Biochemist: What are the two sequences?

Structural biologist: The target is immunity protein 35 of a polymorphic toxin system from Actinocorallia, possibly just one domain of it: MSRLEYLEDLGRELAGLGVGARVVSGEVPVLRVENPGPPVLDEVVGCEFGPGGALWFFWVGAGVLLAPVGEVGAARERVALVLAMAEGAES

The starting binder is an antibody Fv: VH: EVQLLESGPELVRLGASVKVSCKASGYTFTDHNMYWVKQSHGKSLEWIGYIDPEDGIASYNQKFKGKATLTVDKSSSTAFMHLNSLTSEDSAVYYCARAYYNGRYDNYLDYWGQGTSVTVSS VL: DIVMTQAAPSVPVTPGESVSISCRSSKSVVDIFGETYLYWFLQRPGQSPQLLIYRVSNRYSGVPDRFSGSGSGTAFTLRISKVEAEDVGVYYCMQMLEPPFTFGGGTKLDVK

A model of the two together, with the target as the first chain:
Amino acid sequence: MSRLEYLEDLGRELAGLGVGARVVSGEVPVLRVENPGPPVLDEVVGCEFGPGGALWFFWVGAGVLLAPVGEVGAARERVALVLAMAEGAES
Amino acid sequence: EVQLLESGPELVRLGASVKVSCKASGYTFTDHNMYWVKQSHGKSLEWIGYIDPEDGIASYNQKFKGKATLTVDKSSSTAFMHLNSLTSEDSAVYYCARAYYNGRYDNYLDYWGQGTSVTVSS
Amino acid sequence: DIVMTQAAPSVPVTPGESVSISCRSSKSVVDIFGETYLYWFLQRPGQSPQLLIYRVSNRYSGVPDRFSGSGSGTAFTLRISKVEAEDVGVYYCMQMLEPPFTFGGGTKLDVK
């Protein structure tokens, strides 16, 4: 599967939780995740090589790893956790 | 049966270039990344980089950026490594190796080419 | 870079004896989920490397059960019980946590 297809899979998992997300094509595709808090910035998830030489989802801005692309449920849960923390901060 | 067949030995002059090929068979070429590894004089192994044959995107050891360029030809199931501006330090055996991916997080180098000897003469 | 150290460059062994080969990493090779990216290879004389063990302790298909791997964090061991003549060669550990992926310097098993 391509990086684009993995990001689409994550987008579908997030939609199952009611979290909006869209894939943005470009030189390297990314997934823009809608933040349900203030609409200041969307969170951006990328897909790059990481541990084990596998593709991993990661937060583009922070450079923080989320989960291997083969563990899309784990990625979904970690995205949901970040969004819940953002809501609690009342930014 | 999975096989990786590398091109034959190369004797090249200082400052020249060489292109090593690695023809894959016995599996779907685009399902697994291809690694390249250098072994100087039967000593330690150095990872050069790897390439995803699906999209041609490569990742390099910083030590080999500018020295090595990795490419693939999907139609012939062949990976290539180009070495430029050869010096005596480039004399080594060069291996291609398949990184088996089980669809989750496992990537391990389970099949290796026979090695290509590159000898840089003065 | 993560430096992989195999302190013993060679180990002599008599067939039928057991041997342990050590590998240390300069930092932990464990990911955020607790998976450890440590691999072992054998290179027999005149041959390409072959995979023995992936992720510390998993034997690759066809590898005899006399080979076993163990360790955690930064310290790893390959054990070969009842060494056979065909086990001669150089054993390498490798980390694949982060680029550049790196190998140990190798340990030659010198079977009499």
């Amino acid at each position: 599967m391509s990086r684009l297809e993995y990001l689409e899979d994550l987008g579908r998992e997030l939609a199952g939780l009611g979290v909006g997300a869209r894939v943005v094509s470009g030189e390297v595709p990314v997934l823009r995740v809608e933040n349900p808090g203030p609409p200041v910035l969307d969170e951006v998830v990328g897909c790059e090589f990481g541990p084990g030489g596998a593709l991993w989802f990661f937060w583009v801005g922070a450079g923080v790893l989320l989960a291997p692309v083969g563990e899309v449920g784990a990625a979904r849960e970690r995205v949901a956790l970040v969004l819940a923390m953002a809501e609690g901060a009342e930014s | 049966e999975v096989q990786l067949l590398e091109s034959g030995p190369e004797l090249v002059r200082l400052g020249a270039s060489v292109k090593v090929s690695c023809k894959a068979s016995g599996y779907t070429f685009t399902d697994h990344n291809m690694y390249w590894v250098k072994q100087s004089h039967g000593k330690s192994l150095e990872w050069i980089g790897y390439i995803d044959p699906e999209d041609g995107i490569a990742s390099y050891n910083q030590k080999f950026k500018g020295k090595a360029t990795l490419t693939v030809d999907k139609s012939s199931s062949t990976a290539f490594m180009h070495l430029n501006s050869l010096t005596s330090e480039d004399s080594a055996v060069y291996y291609c190796a398949r990184a088996y991916y089980n669809g989750r997080y496992d990537n391990y180098l389970d099949y290796w080419g026979q090695g290509t000897s590159v000898t840089v003469s003065s | 870079d993560i430096v992989m150290t195999q302190a013993a460059p060679s180990v002599p062994v008599t067939p039928g004896e057991s041997v342990s080969i050590s590998c240390r990493s300069s930092k932990s090779v464990v990911d955020i989920f607790g998976e450890t990216y440590l691999y072992w290879f054998l290179q027999r004389p005149g041959q390409s490397p072959q995979l023995l063990i992936y992720r510390v302790s998993n034997r690759y298909s066809g590898v005899p059960d006399r080979f076993s791997g163990s360790g955690s964090g930064t310290a790893f061991t390959l054990r070969i019980s009842k060494v056979e003549a065909e086990d001669v060669g150089v054993y390498y550990c490798m980390q694949m946590l982060e680029p550049p992926f790196t190998f140990g310097g190798g340990t030659k098993l010198d079977v009499k």

Numbering runs sequentially along each chain. Antibody residues are marked HC or LC, for heavy or light chain, and unmarked residues are the target's. All structures and outcomes here are computed, not measured.

Biochemist: Where does the antibody sit?

Structural biologist: Over the target's stretch from Phe49 to Trp56, which turns at Gly52. HC Tyr50 lies against Phe49, LC Tyr37 covers Pro51 and Gly52, and HC Asn107 and LC Met96 hydrogen-bond to the Gly52 backbone. LC Phe33 reaches Trp56 and the neighbouring strand. On the flanks, HC Asp55 forms a salt bridge with Arg3, and HC Arg104 with Glu71.

Biochemist: What happens with aspartate in place of HC Tyr101, in CDR-H3?

Structural biologist: The modelled interface improves. The tyrosine only grazes Tyr6, Ala54, Val69 and Gly70, and the aspartate only grazes Ala54 and Leu55. However, HC Gly103 gains a backbone-to-backbone hydrogen bond with Gly70, so the smaller residue may let the loop settle closer. This mutant becomes the parent sequence.

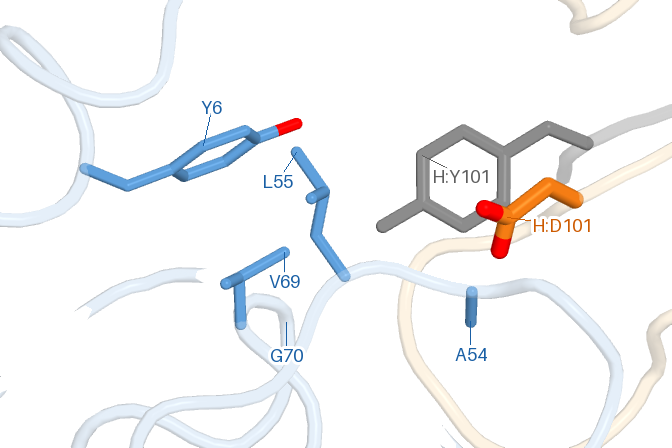
Aspartate in place of HC Tyr101 near Ala54, Leu55 and Gly70, with the old side chain gray, the new one orange and target residues blue. Dashes in these pictures mark polar contacts in a single prediction; the description keeps to bonds found in a majority of the models.

Biochemist: And tryptophan in place of HC Ile57, in CDR-H2, with glutamine in place of HC Asn107, in CDR-H3?

Structural biologist: That mutant is predicted to bind worse. The tryptophan keeps isoleucine's contact with Arg3 and adds Phe49, while the glutamine trades packing on Gly52 for a backbone hydrogen bond there and contact with Gly53. But HC Gly103 loses its bond to Gly70, and HC Arg104 its salt bridge with Glu71. Either larger residue might be displacing CDR-H3.

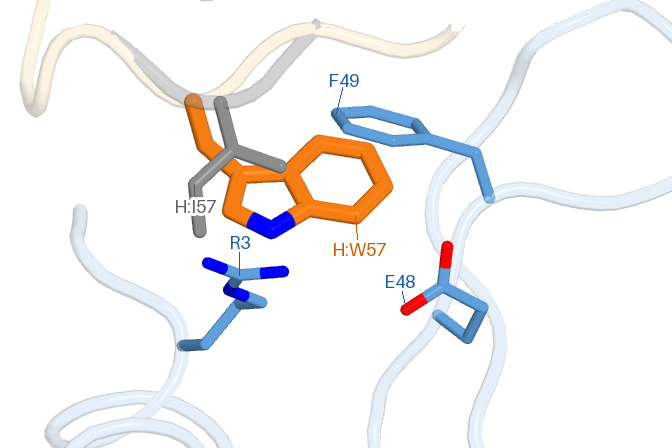
Tryptophan in place of HC Ile57, beside Arg3, Glu48 and Phe49.

Biochemist: What about leucine in place of HC Tyr50, in CDR-H2, plus lysine in place of LC Tyr37, in CDR-L1?

Structural biologist: Predicted affinity is far lower, and no reliable binding arrangement emerges. In the parent sequence, HC Tyr50 rests against Phe49 and Gly53 and hydrogen-bonds to the Gly53 backbone, while LC Tyr37 covers Pro51 and Gly52. Removing both rings plausibly leaves the turn unsupported.

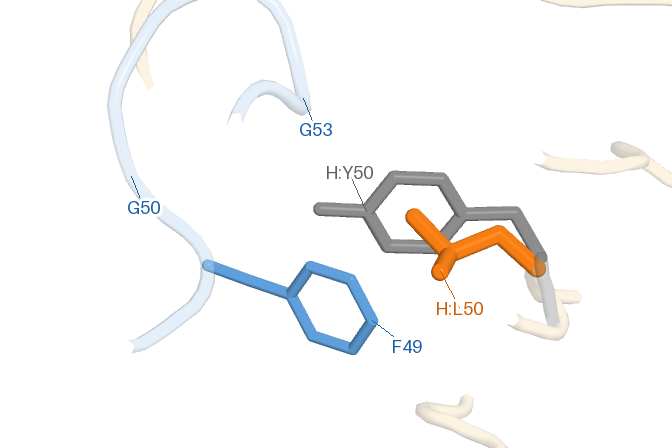
Leucine in place of HC Tyr50, overlaid on the parent's pose near Phe49, Gly50 and Gly53.

Biochemist: Suppose the only mutation is leucine in place of HC Asn107.

Structural biologist: The modelled interaction gets much weaker, with no dependable placement of the antibody. The asparagine sits against Gly52, where the target offers mainly backbone. Leucine is similar in size but cannot hydrogen-bond through its side chain, which suggests that polarity matters here.

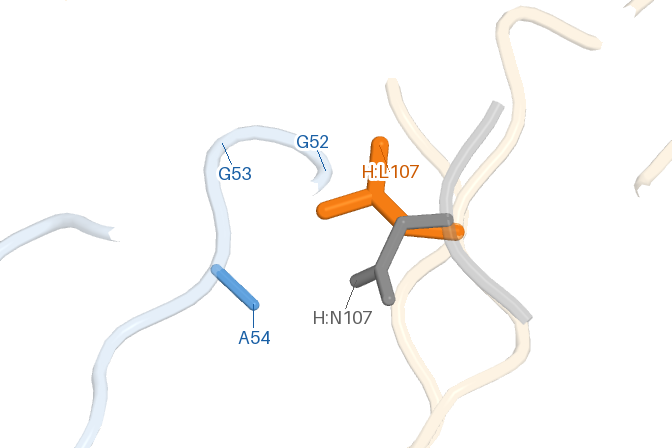
Leucine in place of HC Asn107, with Gly52, Gly53 and Ala54.

Biochemist: How about methionine in place of HC Tyr50, again with lysine in place of LC Tyr37?

Structural biologist: The modelled interface deteriorates sharply, and the pose is again uncertain. Flexible methionine lacks the ring and hydroxyl that tyrosine presents to Phe49 and Gly53. Both mutants at HC position 50 also put lysine where a ring covered Pro51, though, so the charge could be responsible.

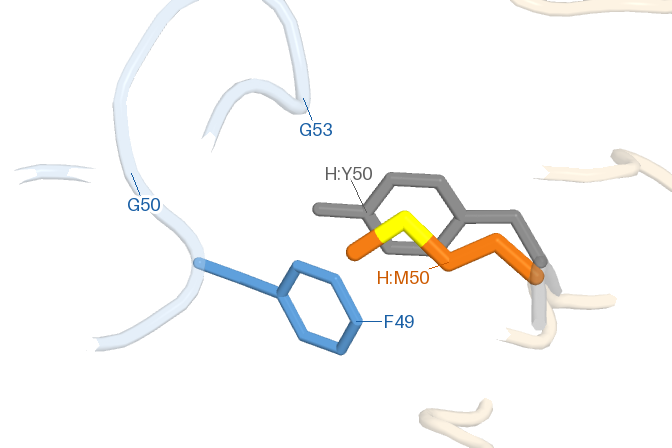
Methionine in place of HC Tyr50, overlaid on the parent's pose near Phe49, Gly50 and Gly53.

Biochemist: What does phenylalanine in place of LC Tyr37 do?

Structural biologist: It lowers predicted affinity. The ring still covers Pro51 and Gly52, and HC Asn107 even gains contact with Ala54, so the contacts don't explain the loss. Only the hydroxyl is missing, hinting that a polar group on the ring helps.

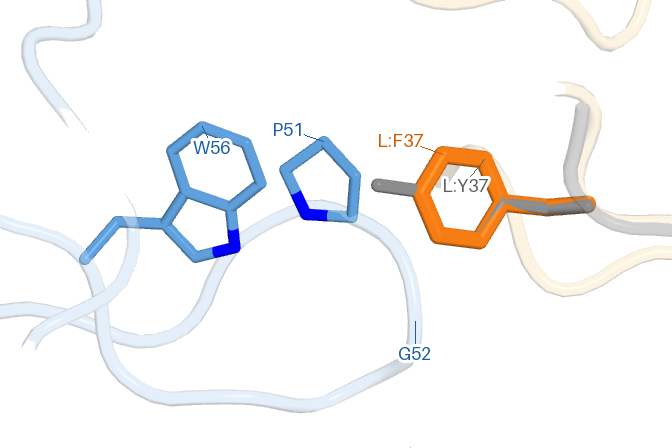
Phenylalanine in place of LC Tyr37, near Pro51, Gly52 and Trp56.

Biochemist: Take tyrosine back in place of HC Asp101, with alanine in place of HC Gly103, both in CDR-H3.

Structural biologist: This mutant is predicted to bind far worse and has no convincing pose. In the parent sequence, the aspartate brushes Ala54 and Leu55, and the glycine bonds to the Gly70 backbone. The mutant differs from the starting antibody, which does dock, only by the alanine, so that is the likely cause. Its methyl group may crowd the target or restrict the loop's bend.

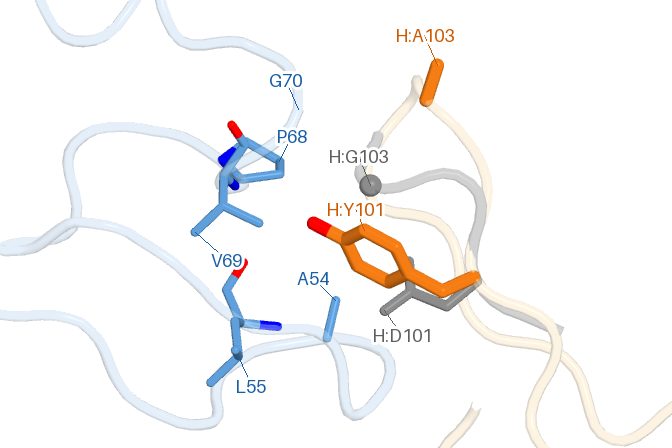
Alanine in place of HC Gly103 and tyrosine in place of HC Asp101, overlaid on the parent's pose near Ala54, Leu55 and Gly70.

Biochemist: And tryptophan in place of LC Tyr37?

Structural biologist: Predicted affinity is essentially unchanged. The indole covers Pro51 and Gly52 as tyrosine does. Unlike phenylalanine, it keeps a polar group on the ring, which may be why it is tolerated. The parent sequence keeps its tyrosine.

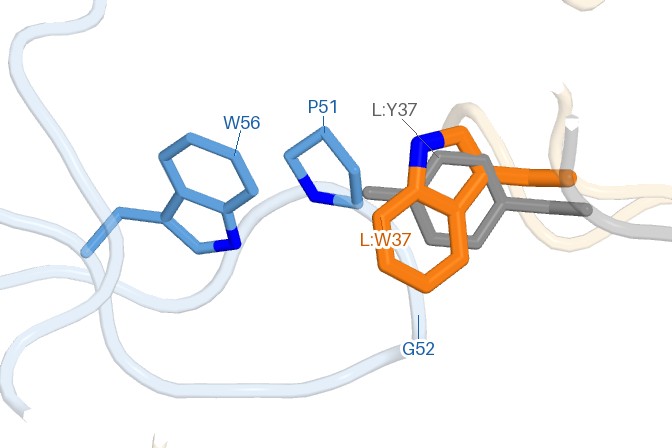
Tryptophan in place of LC Tyr37, near Pro51, Gly52 and Trp56.

Biochemist: What if tryptophan in place of LC Tyr37 comes with tyrosine in place of HC Asp52, in CDR-H2?

Structural biologist: The modelled interaction gets stronger. The tyrosine keeps aspartate's contact with Phe49 and hydrogen-bonds to the Met1 backbone, and the tryptophan now reaches Trp56 as well. HC Asp101 gains a hydrogen bond to the Leu55 backbone and HC Asn33 meets Phe49, although HC Ile57 leaves Arg3. Since tryptophan alone is neutral, the gain probably comes from the tyrosine or the pairing; a ring should suit Phe49 better than a carboxylate. Both mutations enter the parent sequence.

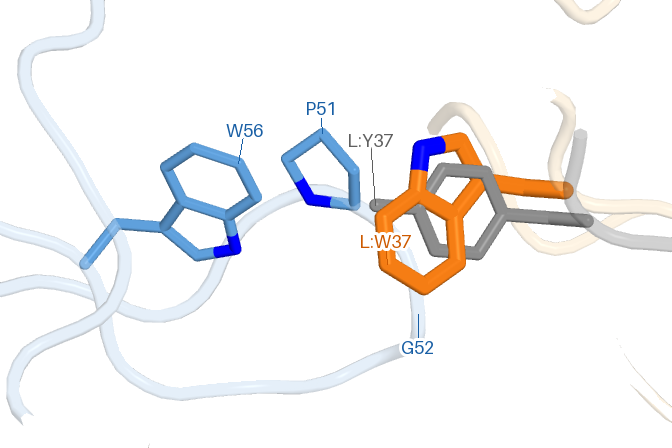
Tryptophan in place of LC Tyr37, shown with Pro51, Gly52 and Trp56.

Biochemist: How does threonine in place of HC Asn107 fare with leucine in place of LC Ile32, in CDR-L1?

Structural biologist: The modelled interface is about as good as before. Asparagine lies against Gly52 and Ala54; threonine keeps Ala54 and hydrogen-bonds to the Gly52 backbone. The isoleucine only skims Val64 and Leu65, and the leucine makes no lasting contact. The effects may be small or may cancel, and neither mutation is kept.

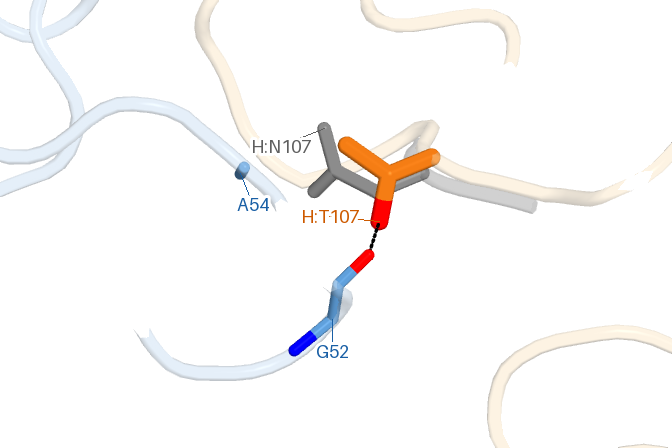
Threonine in place of HC Asn107, beside Gly52 and Ala54.

Biochemist: What about asparagine in place of HC Tyr50?

Structural biologist: Predicted affinity falls. Asparagine still touches Phe49, but LC Leu97 loses Pro51, HC Arg104 loses Gly70 and HC Tyr105 loses Glu71, despite some new CDR-H2 contacts. The large ring probably helps seat the whole antibody.

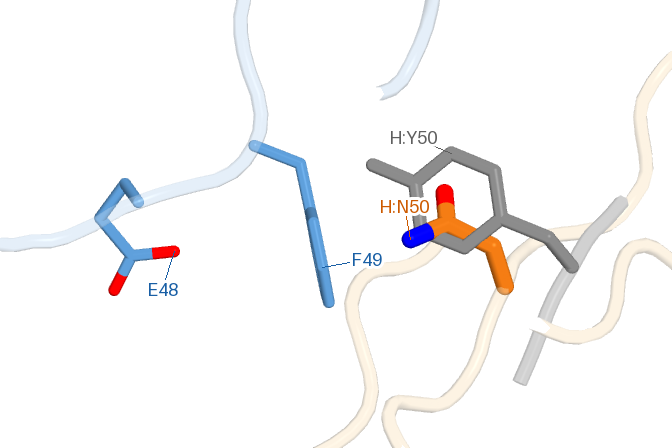
Asparagine in place of HC Tyr50, beside Glu48 and Phe49.

Biochemist: And proline in place of HC Gly103?

Structural biologist: The modelled interaction becomes far weaker, leaving no trustworthy pose. The glycine's backbone bonds to Gly70, whereas proline has no amide hydrogen and stiffens the chain. Together with the alanine result, this suggests the position needs glycine's small size or flexibility.

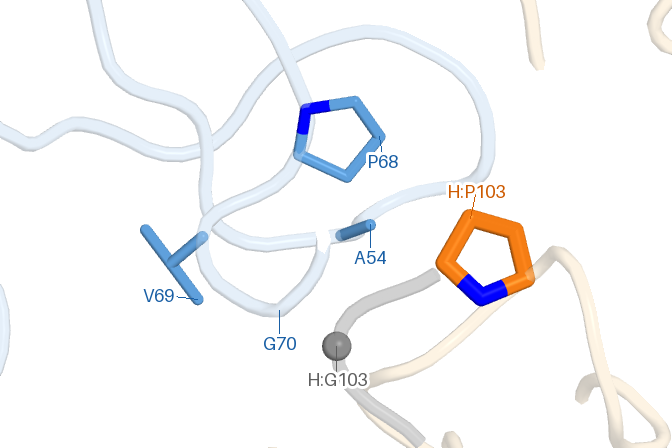
Proline in place of HC Gly103, overlaid on the parent's pose near Pro68, Val69 and Gly70.

Biochemist: Consider aspartate in place of HC Asn33, in CDR-H1, with isoleucine in place of LC Phe101, in CDR-L3.

Structural biologist: The pair is predicted to bind much worse. Aspartate touches Phe49 as asparagine does, while isoleucine gives up the phenylalanine's faint contact with Gly50 and Gly53. CDR-H2 gains some packing, but HC Asp101 loses its bond to Leu55, and CDR-H3 loses contacts with Gly70 and Glu71. A charge against Phe49 or a cavity left by the ring could each be costly.

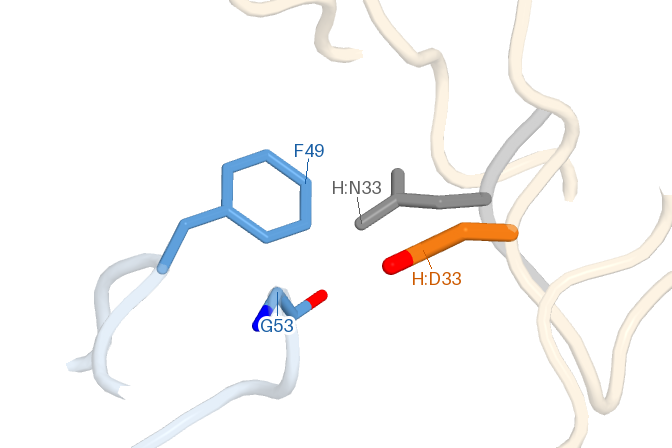
Aspartate in place of HC Asn33, near Phe49 and Gly53.

Biochemist: What follows from isoleucine in place of HC Tyr52, with glutamine in place of LC Leu97, in CDR-L3?

Structural biologist: The modelled interface deteriorates. Isoleucine touches Phe49 and Leu55 but cannot make tyrosine's hydrogen bond to Met1. Glutamine only brushes Pro51, where leucine offers nonpolar packing. Either loss could account for the result.

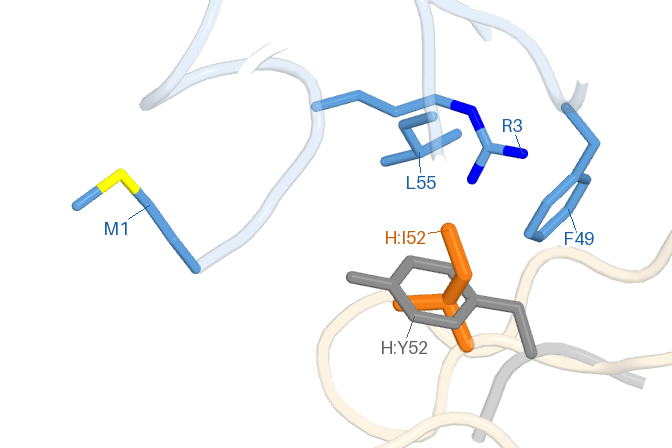
Isoleucine in place of HC Tyr52, with Met1, Arg3, Phe49 and Leu55.

Biochemist: And asparagine in place of HC Ala99, with threonine in place of HC Asn107, both in CDR-H3?

Structural biologist: Predicted affinity is higher. Alanine has no stable contact with the target, whereas the new asparagine hydrogen-bonds to the Gly52 backbone. Threonine bonds there too and preserves the contact with Ala54. Small polar groups appear to suit this exposed backbone, though neither mutation is assessed alone. Both join the parent sequence.

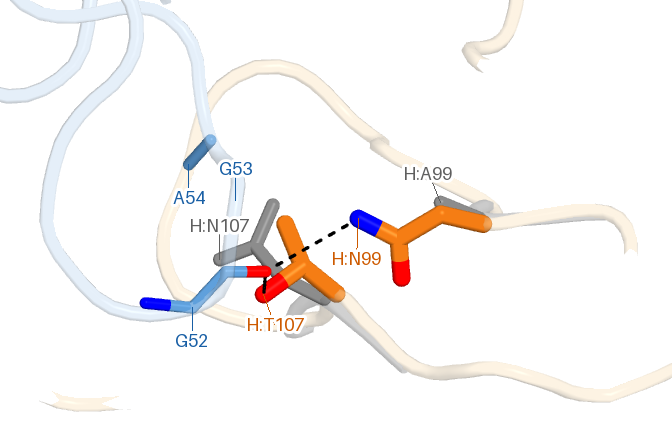
Threonine in place of HC Asn107 and asparagine in place of HC Ala99, around Gly52, Gly53 and Ala54.

Biochemist: What about restoring tyrosine in place of both HC Asp101 and LC Trp37?

Structural biologist: The modelled interaction gets weaker. HC Tyr101 keeps the Ala54 contact and the Leu55 hydrogen bond, and adds packing on Leu55 and Val69. LC Tyr37 covers Pro51 and Gly52 just as tryptophan does. Yet HC Asn99 loses its bond to Gly52, perhaps because bulk at HC position 101 shifts the loop, though the two mutations can't be separated.

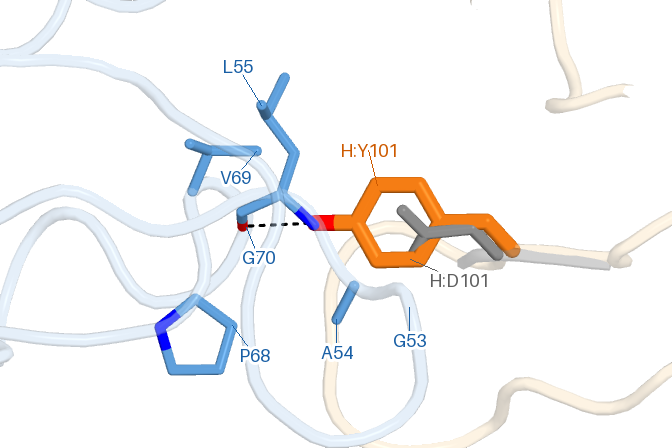
Tyrosine in place of HC Asp101, near Ala54, Leu55 and Val69.

Biochemist: Which design comes out best overall?

Structural biologist: The one carrying HC Tyr52, HC Asn99, HC Asp101, HC Thr107 and LC Trp37. It is predicted to bind far better than the starting antibody, with a confidently modelled interface: VH: EVQLLESGPELVRLGASVKVSCKASGYTFTDHNMYWVKQSHGKSLEWIGYIYPEDGIASYNQKFKGKATLTVDKSSSTAFMHLNSLTSEDSAVYYCARNYDNGRYDTYLDYWGQGTSVTVSS VL: DIVMTQAAPSVPVTPGESVSISCRSSKSVVDIFGETWLYWFLQRPGQSPQLLIYRVSNRYSGVPDRFSGSGSGTAFTLRISKVEAEDVGVYYCMQMLEPPFTFGGGTKLDVK

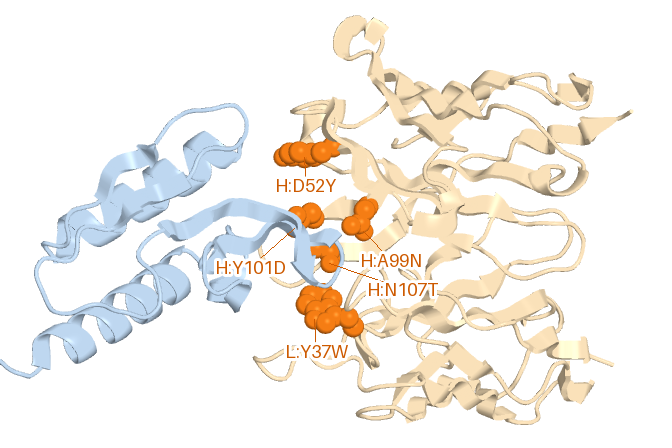
The whole final complex, with the target pale blue, the antibody pale orange and side chains that differ from the start as orange spheres.

Biochemist: So what does this target want from a binder?

Structural biologist: The predictions favor aromatic cover around the turn and hydrogen bonds to the target's backbone. Phe49 suits tyrosines at HC positions 50 and 52, although the latter's Met1 bond is absent from the final model. Pro51 suits LC Leu97 and tryptophan or tyrosine at LC position 37. Gly52 takes hydrogen bonds from the small polar HC Asn99 and HC Thr107, and from the LC Met96 backbone. HC Asp101 bonds to Leu55, and HC Gly103 to Gly70. Around this core, LC Phe33 and HC Tyr105 rest on Trp56, and HC Asp55 pairs with Arg3.

The predictions argue against replacing HC Gly103, putting leucine at HC position 107, shrinking HC Tyr50 or leaving a plain phenyl ring at LC position 37. New charges against Phe49 or Pro51 look risky too, though they appear only in paired mutations. Extra bulk is no gain in the models when it comes at the cost of CDR-H3's backbone hydrogen bonds.